A nanobody against a Sphingomonas DUF3572 family protein

The target, a DUF3572 family protein from Sphingomonas: MPVTTPTDAVSLGLIALATAVSDERRARRFLNLTGIGTEELRARAADPAILAALIRFLEAFEPDLVEVAGEIGVKPDELVAARRALEEAEQQ

The starting nanobody, numbered sequentially along its chain: EVQLVESGGGLVQPGGSLRLSCTTSTSLLDLIVMGWYRQAPGKQRELVASITSSGSTLYADSMKGRFTISRDNARNTVFLEMNNLTTEDTAVYYCNAKRWSSSRVVASYWGQGTQVTVSS

Backbone model:
């Protein structure tokens, strides 16, 4: 199973976040859409809510999802599975 | 501005083991994530293993159980221990680091790669 634990999902989410926001235009779109500042993003980068929001942002525009998945060598479905696991970890 | 130096590649027989090292010019605690990637001839670069600043690890499914990523924070070094190697593991192995950047949100850095060749 590609993503089966919260630890695996956080690690994949962090890689996805760092990869996605290495593209300056995508980073600006993400920050603008969510209202998150760069300092808040840095402070909360391992927060399951932030990581899930990043992956949902990629899911909302499939070319971004495919590009990021390809750059880190995983299938897009693995990112979606990680987002689901992160959201489950966030349940209150 | 983060320099990465890989070492430890070489020629090894099938079933053998190899340990790769990647030394960085900055503290590992200042990085978001470090990872090992590989690229075989004619194939796309793929993730092998990664480790976050907190020490959390991720492995590609095909490497699970054979490869171990670890780190030595005092020496600013990340390792990849590769066991039970097969010819399909032949590739150039690259170290990658991603860091928060004031001019970019995240900057990504790659080493020059180290060749691993598994041949009888």
């Amino acid at each position: 199973m590609p993503v089966t634990t919260p630890t695996d999902a956080v690690s994949l989410g962090l890689i996805a976040l760092a990869t996605a926001v290495s593209d300056e235009r995508r980073a600006r779109r993400f920050l603008n859409l969510t209202g998150i500042g760069t300092e808040e993003l840095r402070a909360r980068a391992a927060d399951p809510a932030i990581l899930a929001a990043l992956i949902r942002f990629l899911e909302a525009f499939e070319p971004d999802l495919v590009e990021v998945a390809g750059e880190i060598g995983v299938k897009p479905d693995e990112l979606v599975a990680a987002r689901r696991a992160l959201e489950e970890a966030e349940q209150q | 501005e983060v320099q990465l130096v890989e070492s430890g590649g070489g020629l090894v027989q099938p079933g053998g083991s190899l340990r790769l090292s990647c030394t960085t010019s900055t503290s590992l605690l200042d990085l978001i994530v470090m990872g090992w990637y590989r690229q075989a001839p004619g194939k796309q670069r793929e993730l092998v293993a990664s480790i976050t600043s907190s020490g959390s690890t991720l492995y590609a499914d095909s490497m699970k159980g054979r490869f171990t990523i670890s780190r030595d924070n005092a020496r600013n070094t990340v390792f990849l221990e590769m066991n039970n190697l097969t010819t399909e593991d032949t590739a150039v192995y690259y170290c990658n680091a991603k860091r928060w950047s004031s001019s970019r949100v995240v900057a990504s850095y790659w080493g020059q790669g180290t060749q691993v060749t598994v041949s009888s």

All structures and effects here are computational: a prediction, not an assay, decided each outcome.

Mutant 1. W100D, S103R and R104S together rendered the binder far less sticky in the prediction. In the parent, our best design so far, the binder's CDR3 loop laid Trp100 against target Leu41, Arg42 and Ala45, with Arg104 against Glu24 and Ser103 just brushing it. The mutant could not be placed reliably, and no single swap could be blamed.

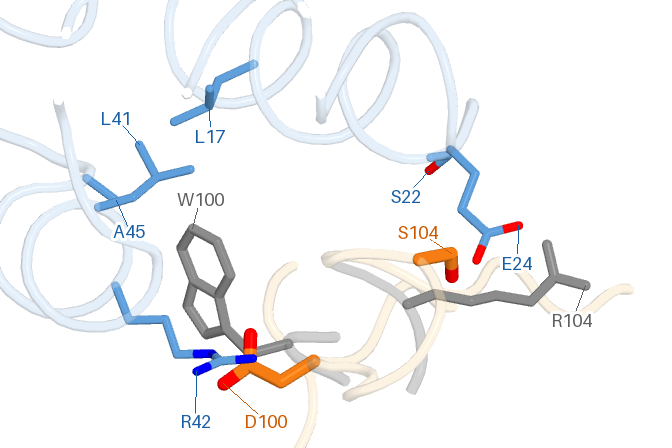
W100D and R104S near target Glu24, Leu41, Arg42 and Ala45, with old side chains in gray, new ones in orange and target residues in blue. Only one of the repeated predictions is pictured each time, with dashes for its possible hydrogen bonds; the text follows the consensus of the predictions, so the two can differ.

Mutant 2. Our model suggested that L58Y, in CDR2, left recognition about the same. Leu58 had touched target Leu12 and Ile15. Tyrosine met Asp8, Ser11 and Leu12 and hydrogen-bonded to Glu78. The binder gained some contacts elsewhere, but its Ile32 lost target Ala18. The gains and losses apparently cancelled, so we kept the parent.

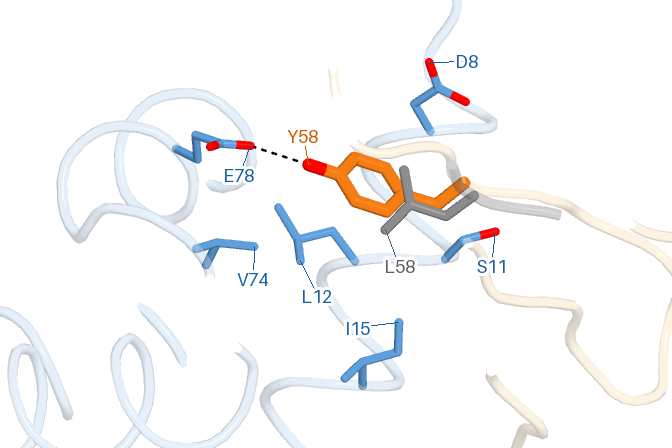
L58Y with target Asp8, Ser11, Leu12, Ile15 and Glu78.

Mutant 3. For W100E, predicted binding pointed sharply downward, and no trustworthy pose emerged. A glutamate might seem a natural partner for target Arg42, but it cannot supply the broad ring that had covered Leu41, Arg42 and Ala45. Since this swap came alone, it suggested that Trp100 was an anchor.

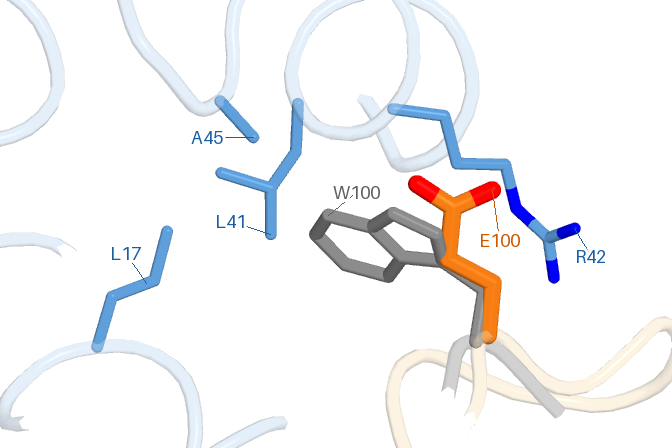
W100E with target Leu17, Leu41, Arg42 and Ala45.

Mutant 4. S56L, in CDR2, made essentially no difference to predicted binding. Serine had grazed target Thr7 and Ser11, and leucine only grazed Ser11. The larger, greasier side chain seemed to find nothing to bury itself against.

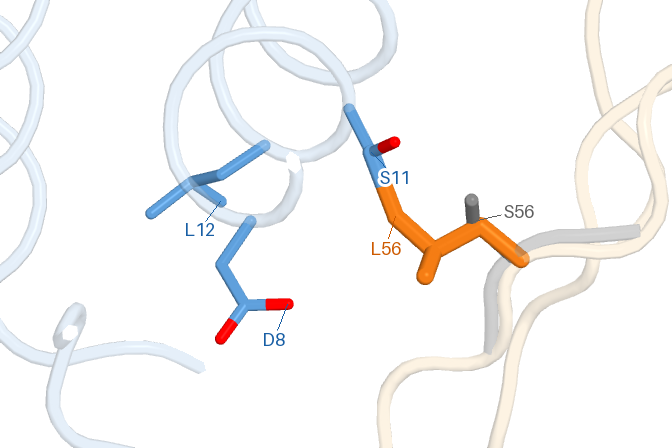
S56L near target Asp8, Ser11 and Leu12, with the old binder laid onto the new pose.

Mutant 5. I32Y, R104Y and V105I left the modelled binder far less sticky, with no dependable pose. In the parent, Ile32 of CDR1 had rested on target Leu14 and Ala18, Arg104 on Glu24, and Val105 on Val21 and Ala27. Extra bulk may have crowded these helical surfaces, though we could not say at which position.

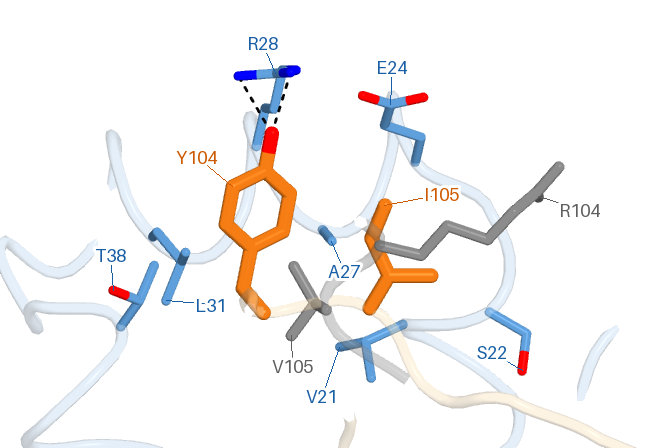
V105I and R104Y with target Val21, Glu24 and Ala27.

Mutant 6. The model indicated that V106L, in CDR3, hindered recognition. Leucine reached the same target residues as valine, Ala18 and Val21, but the binder's Lys98 lost its contact with Thr19. Perhaps the longer side chain held the loop a little off the helix.

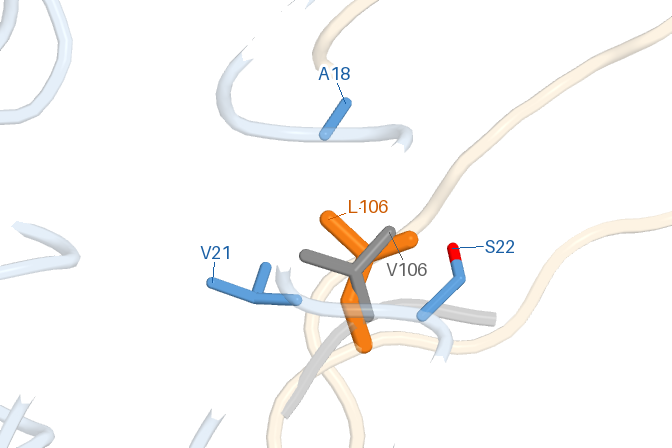
V106L with target Ala18, Val21 and Ser22.

Mutant 7. With M34V, S53V and R104V, the direction of predicted binding was upward. Neither position 34 in CDR1 nor 53 in CDR2 touched the target steadily, before or after, and Val104 met target Glu24 more lightly than arginine had. The contacts therefore did not explain the gain, and no swap could take sole credit. All three went into the new parent.

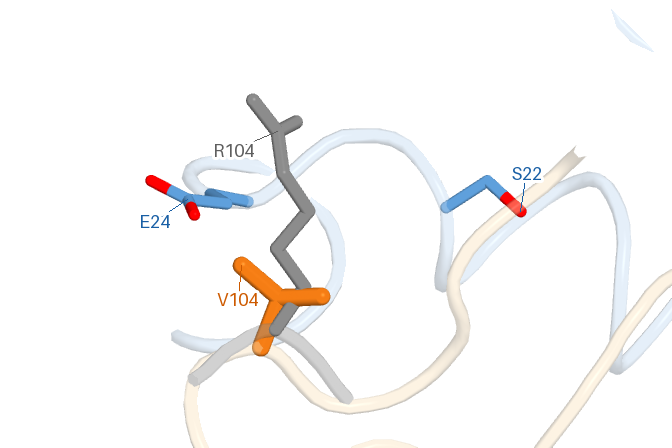
R104V beside target Ser22 and Glu24.

Mutant 8. R99G made predicted binding stronger, and this mutant became the parent. Neither arginine nor glycine at this CDR3 position had a lasting target contact. Glycine allows backbone angles that other residues resist, so it may have helped the loop seat the neighbouring Lys98 and Trp100, but that was only an inference.

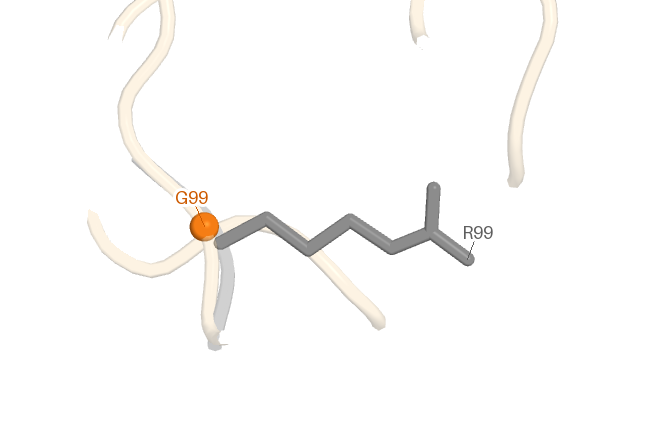
R99G, with no target residue close enough to be drawn.

Mutant 9. S102E rendered the modelled binder no more or less sticky. This CDR3 position stayed clear of the target with either side chain, so the new charge presumably faced water. We stayed with serine.

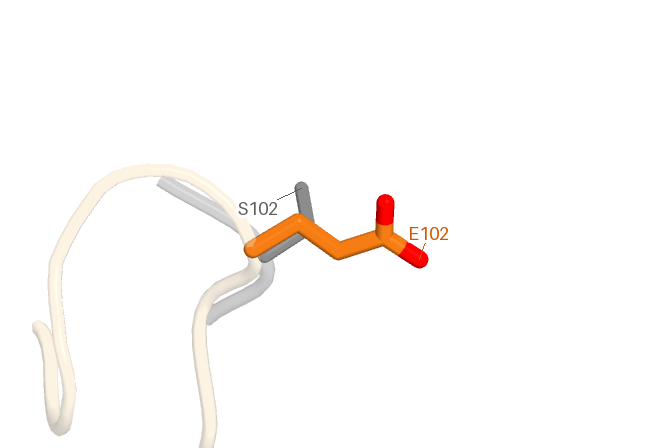
S102E, with no target residue within drawing range.

Mutant 10. Our model suggested that S108Y, late in CDR3, severely hindered recognition. Serine had only skimmed target Ser22, whereas tyrosine pressed against Ser22 and Glu71 and hydrogen-bonded to both. However, the binder's framework lost the hydrogen bond from Tyr37 to the backbone of target Glu71 and the contact of Leu47 with Ile72, while Val104 lost its packing against Glu24. The ring seemed to win its own contacts by displacing more valuable ones.

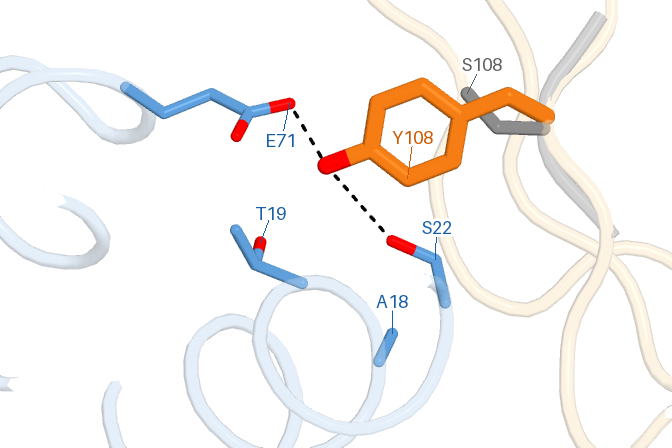
S108Y with target Ala18, Thr19, Ser22 and Glu71.

Mutant 11. For V33M, L58I and V105T, predicted binding went steeply down. In CDR1, Met33 settled against target Ile15, which valine had only brushed. Ile58 kept Ile15 but traded Val74 for Leu12, and Thr105 kept Val21 but lost Ala27. A hydroxyl may suit that nonpolar patch poorly, although the three effects could not be separated.

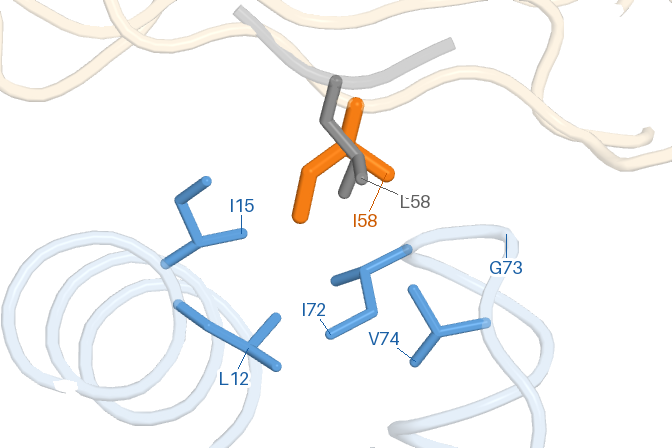
L58I with target Leu12, Ile15 and Val74.

Mutant 12. W100F, V104F and S108G made predicted binding far weaker. Phe100 retained target Arg42 and Ala45 but no longer reached Leu41. Phe104 lay against Glu24, as valine did in this parent, and Gly108 gave up a faint touch on Ser22. The smaller ring at 100 was a plausible cause, but it was not tested alone.

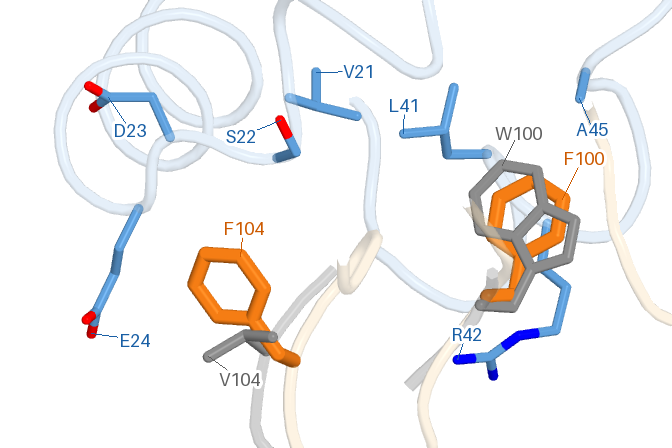
W100F and V104F with target Glu24, Leu41, Arg42 and Ala45.

Mutant 13. S103E left the binder about as sticky as its parent in the prediction. Neither residue made steady contact with the target. Like position 102, this part of CDR3 appeared to tolerate a charge without profiting from it, and we kept serine.

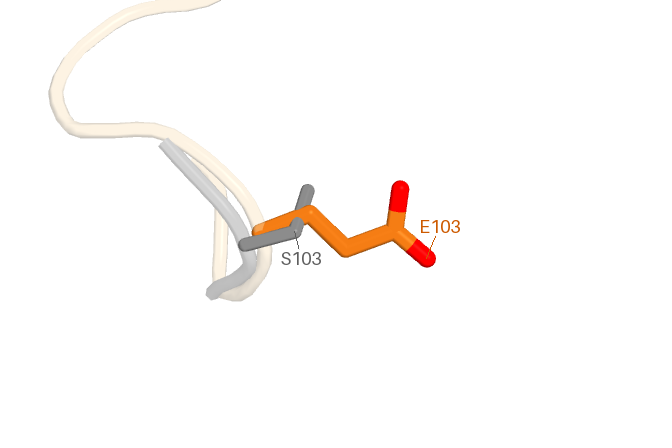
S103E, with no target residue near enough to show.

Mutant 14. The model indicated that K98E greatly impaired recognition. Lysine had stretched along target Ala18, Thr19 and Ser22, and glutamate held only Ala18. The binder's Ile32 also lost target Leu14, and Tyr37 lost its bond to Glu71. A shorter side chain, with a negative charge near the acidic Glu71, probably suited this site poorly.

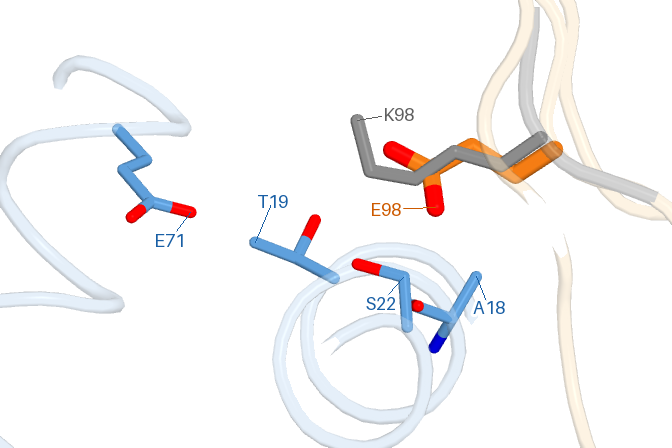
K98E with target Ala18, Thr19, Ser22 and Glu71.

Mutant 15. With T52N, in CDR2, the predicted direction of binding was downward. Threonine had leaned on target Ile15, while asparagine met Leu14 instead. The binder's Leu58 shifted from target Val74 to Leu12, and two hydrogen bonds disappeared, from binder Tyr37 to Glu71 and from binder Ser56 to Ser11. Threonine's methyl group may have helped keep CDR2 aligned on the helix.

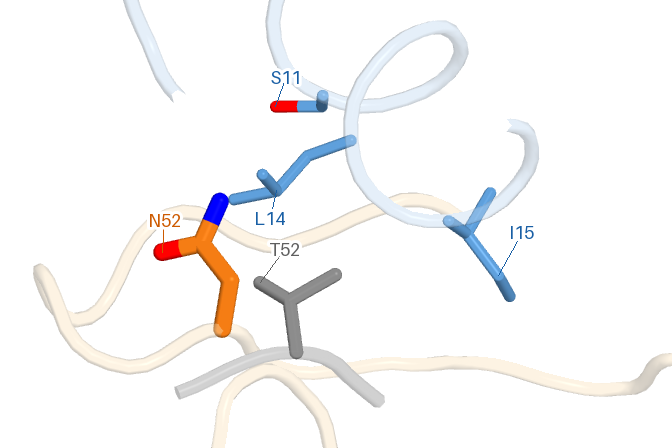
T52N with target Ser11, Leu14 and Ile15.

Mutant 16. W100Y made predicted binding weaker. Of tryptophan's three target partners, tyrosine kept Arg42 and lost Leu41 and Ala45. An aromatic ring cost less than glutamate had in the earlier parent, but the site seemed to need tryptophan's full breadth.

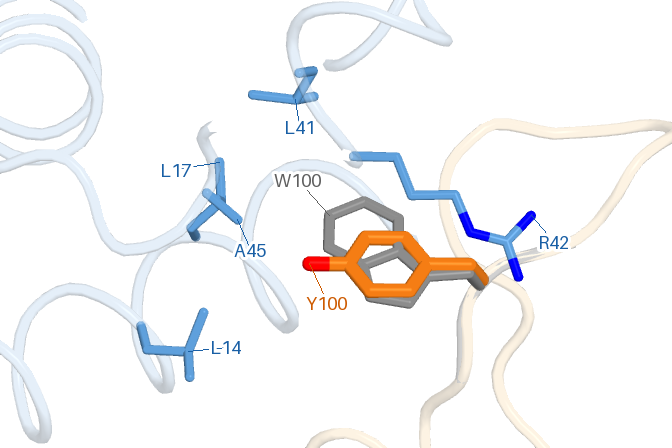
W100Y with target Leu41, Arg42 and Ala45.

Mutant 17. S50A, T52S and V106A rendered the modelled binder much less sticky. In CDR2, Ala50 sat against target Ile15 more firmly than serine had, but Ser52 left Ile15 and only grazed Leu14. Ala106 kept Val21 while losing Ala18 and Ser22. The binder's Val33 gained Ile15, Leu58 again slid from Val74 to Leu12, and Tyr37 lost its bond. Together, the smaller side chains probably left the interface underfilled.

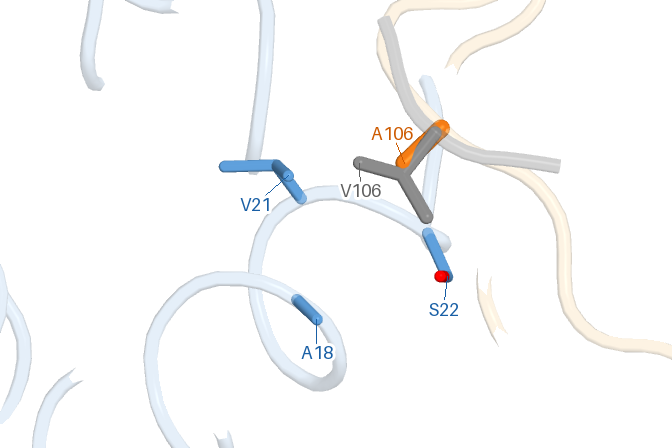
V106A with target Ala18, Val21 and Ser22.

Mutant 18. Our model suggested that L58F, K98H and S108F badly hindered recognition. Phe58 added target Leu12 to Ile15 and Val74. His98 kept Ala18 and hydrogen-bonded to Ser22 but lost Thr19, and Phe108 merely brushed Ser22, like serine. The binder's Tyr37 and Ser56 lost their hydrogen bonds, and Val106 lost target Ser22. Earlier single swaps made positions 98 and 108 the likelier suspects, without settling the matter.

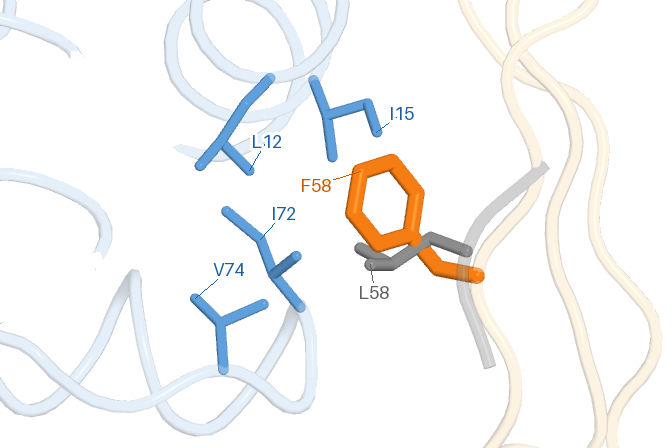
L58F with target Leu12, Ile15, Ile72 and Val74.

Mutant 19. For S56G, predicted binding moved upward, and we kept the swap. In this parent, serine had hydrogen-bonded to target Ser11, which glycine only grazed, so contacts did not account for the gain. Since leucine had been neutral here in the starting design, backbone freedom in CDR2 may have mattered more than any side chain.

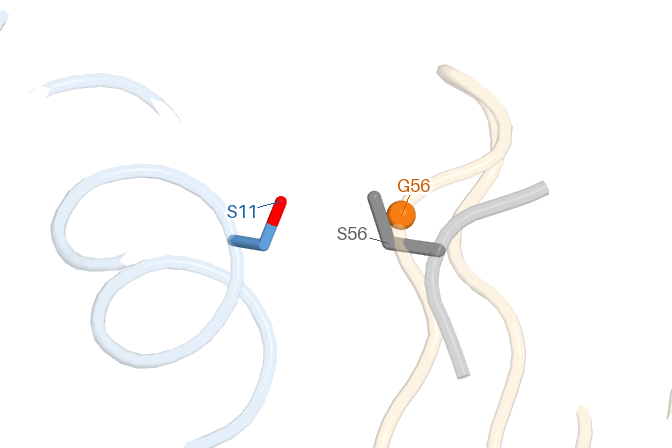
S56G beside target Ser11.

The best design carried M34V, S53V, S56G, R99G and R104V. It had a confidently modelled interface and was predicted to bind far better than the start.

Its sequence: EVQLVESGGGLVQPGGSLRLSCTTSTSLLDLIVVGWYRQAPGKQRELVASITVSGGTLYADSMKGRFTISRDNARNTVFLEMNNLTTEDTAVYYCNAKGWSSSVVVASYWGQGTQVTVSS

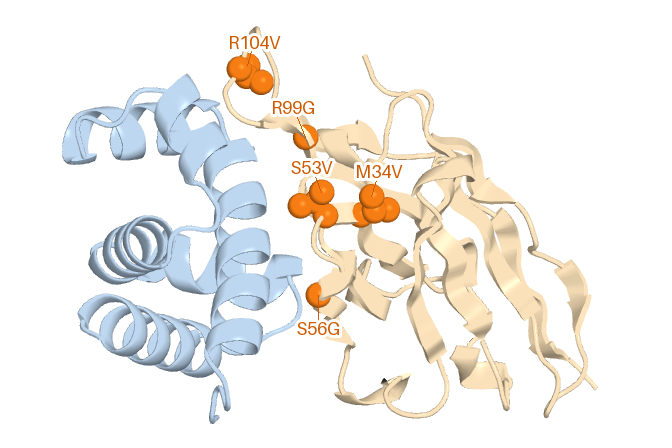
The whole final complex, with the target in pale blue, the binder in pale orange and the side chains that differ from the start as orange spheres.

What did this target want? The predictions favored close, largely nonpolar contact along its helix from Leu14 to Ser22. On the binder, that meant threonine at 52 against Ile15, the long lysine at 98 across Ala18, Thr19 and Ser22, and a compact valine at 106 over Ala18, Val21 and Ser22. Tryptophan at 100 was preferred for spanning target Leu41, Arg42 and Ala45. Binder Ile32 covered Leu14 and Ala18, Val104 met Glu24, and Val105 covered Val21 and Ala27, though these three positions were never varied alone.

Around target Glu71 to Val74, the predictions favored preserving the contacts of binder Leu47 and Leu58 and the hydrogen bond from Tyr37, whose loss repeatedly accompanied weaker modelled binding. They disfavored glutamate at 98 or 100, a smaller ring at 100, asparagine at 52, leucine at 106 and tyrosine at 108. New hydrogen bonds did not guarantee a predicted gain. The two improvements traceable to single swaps both came from glycine, at 56 and 99, beside the residues that carried the interface.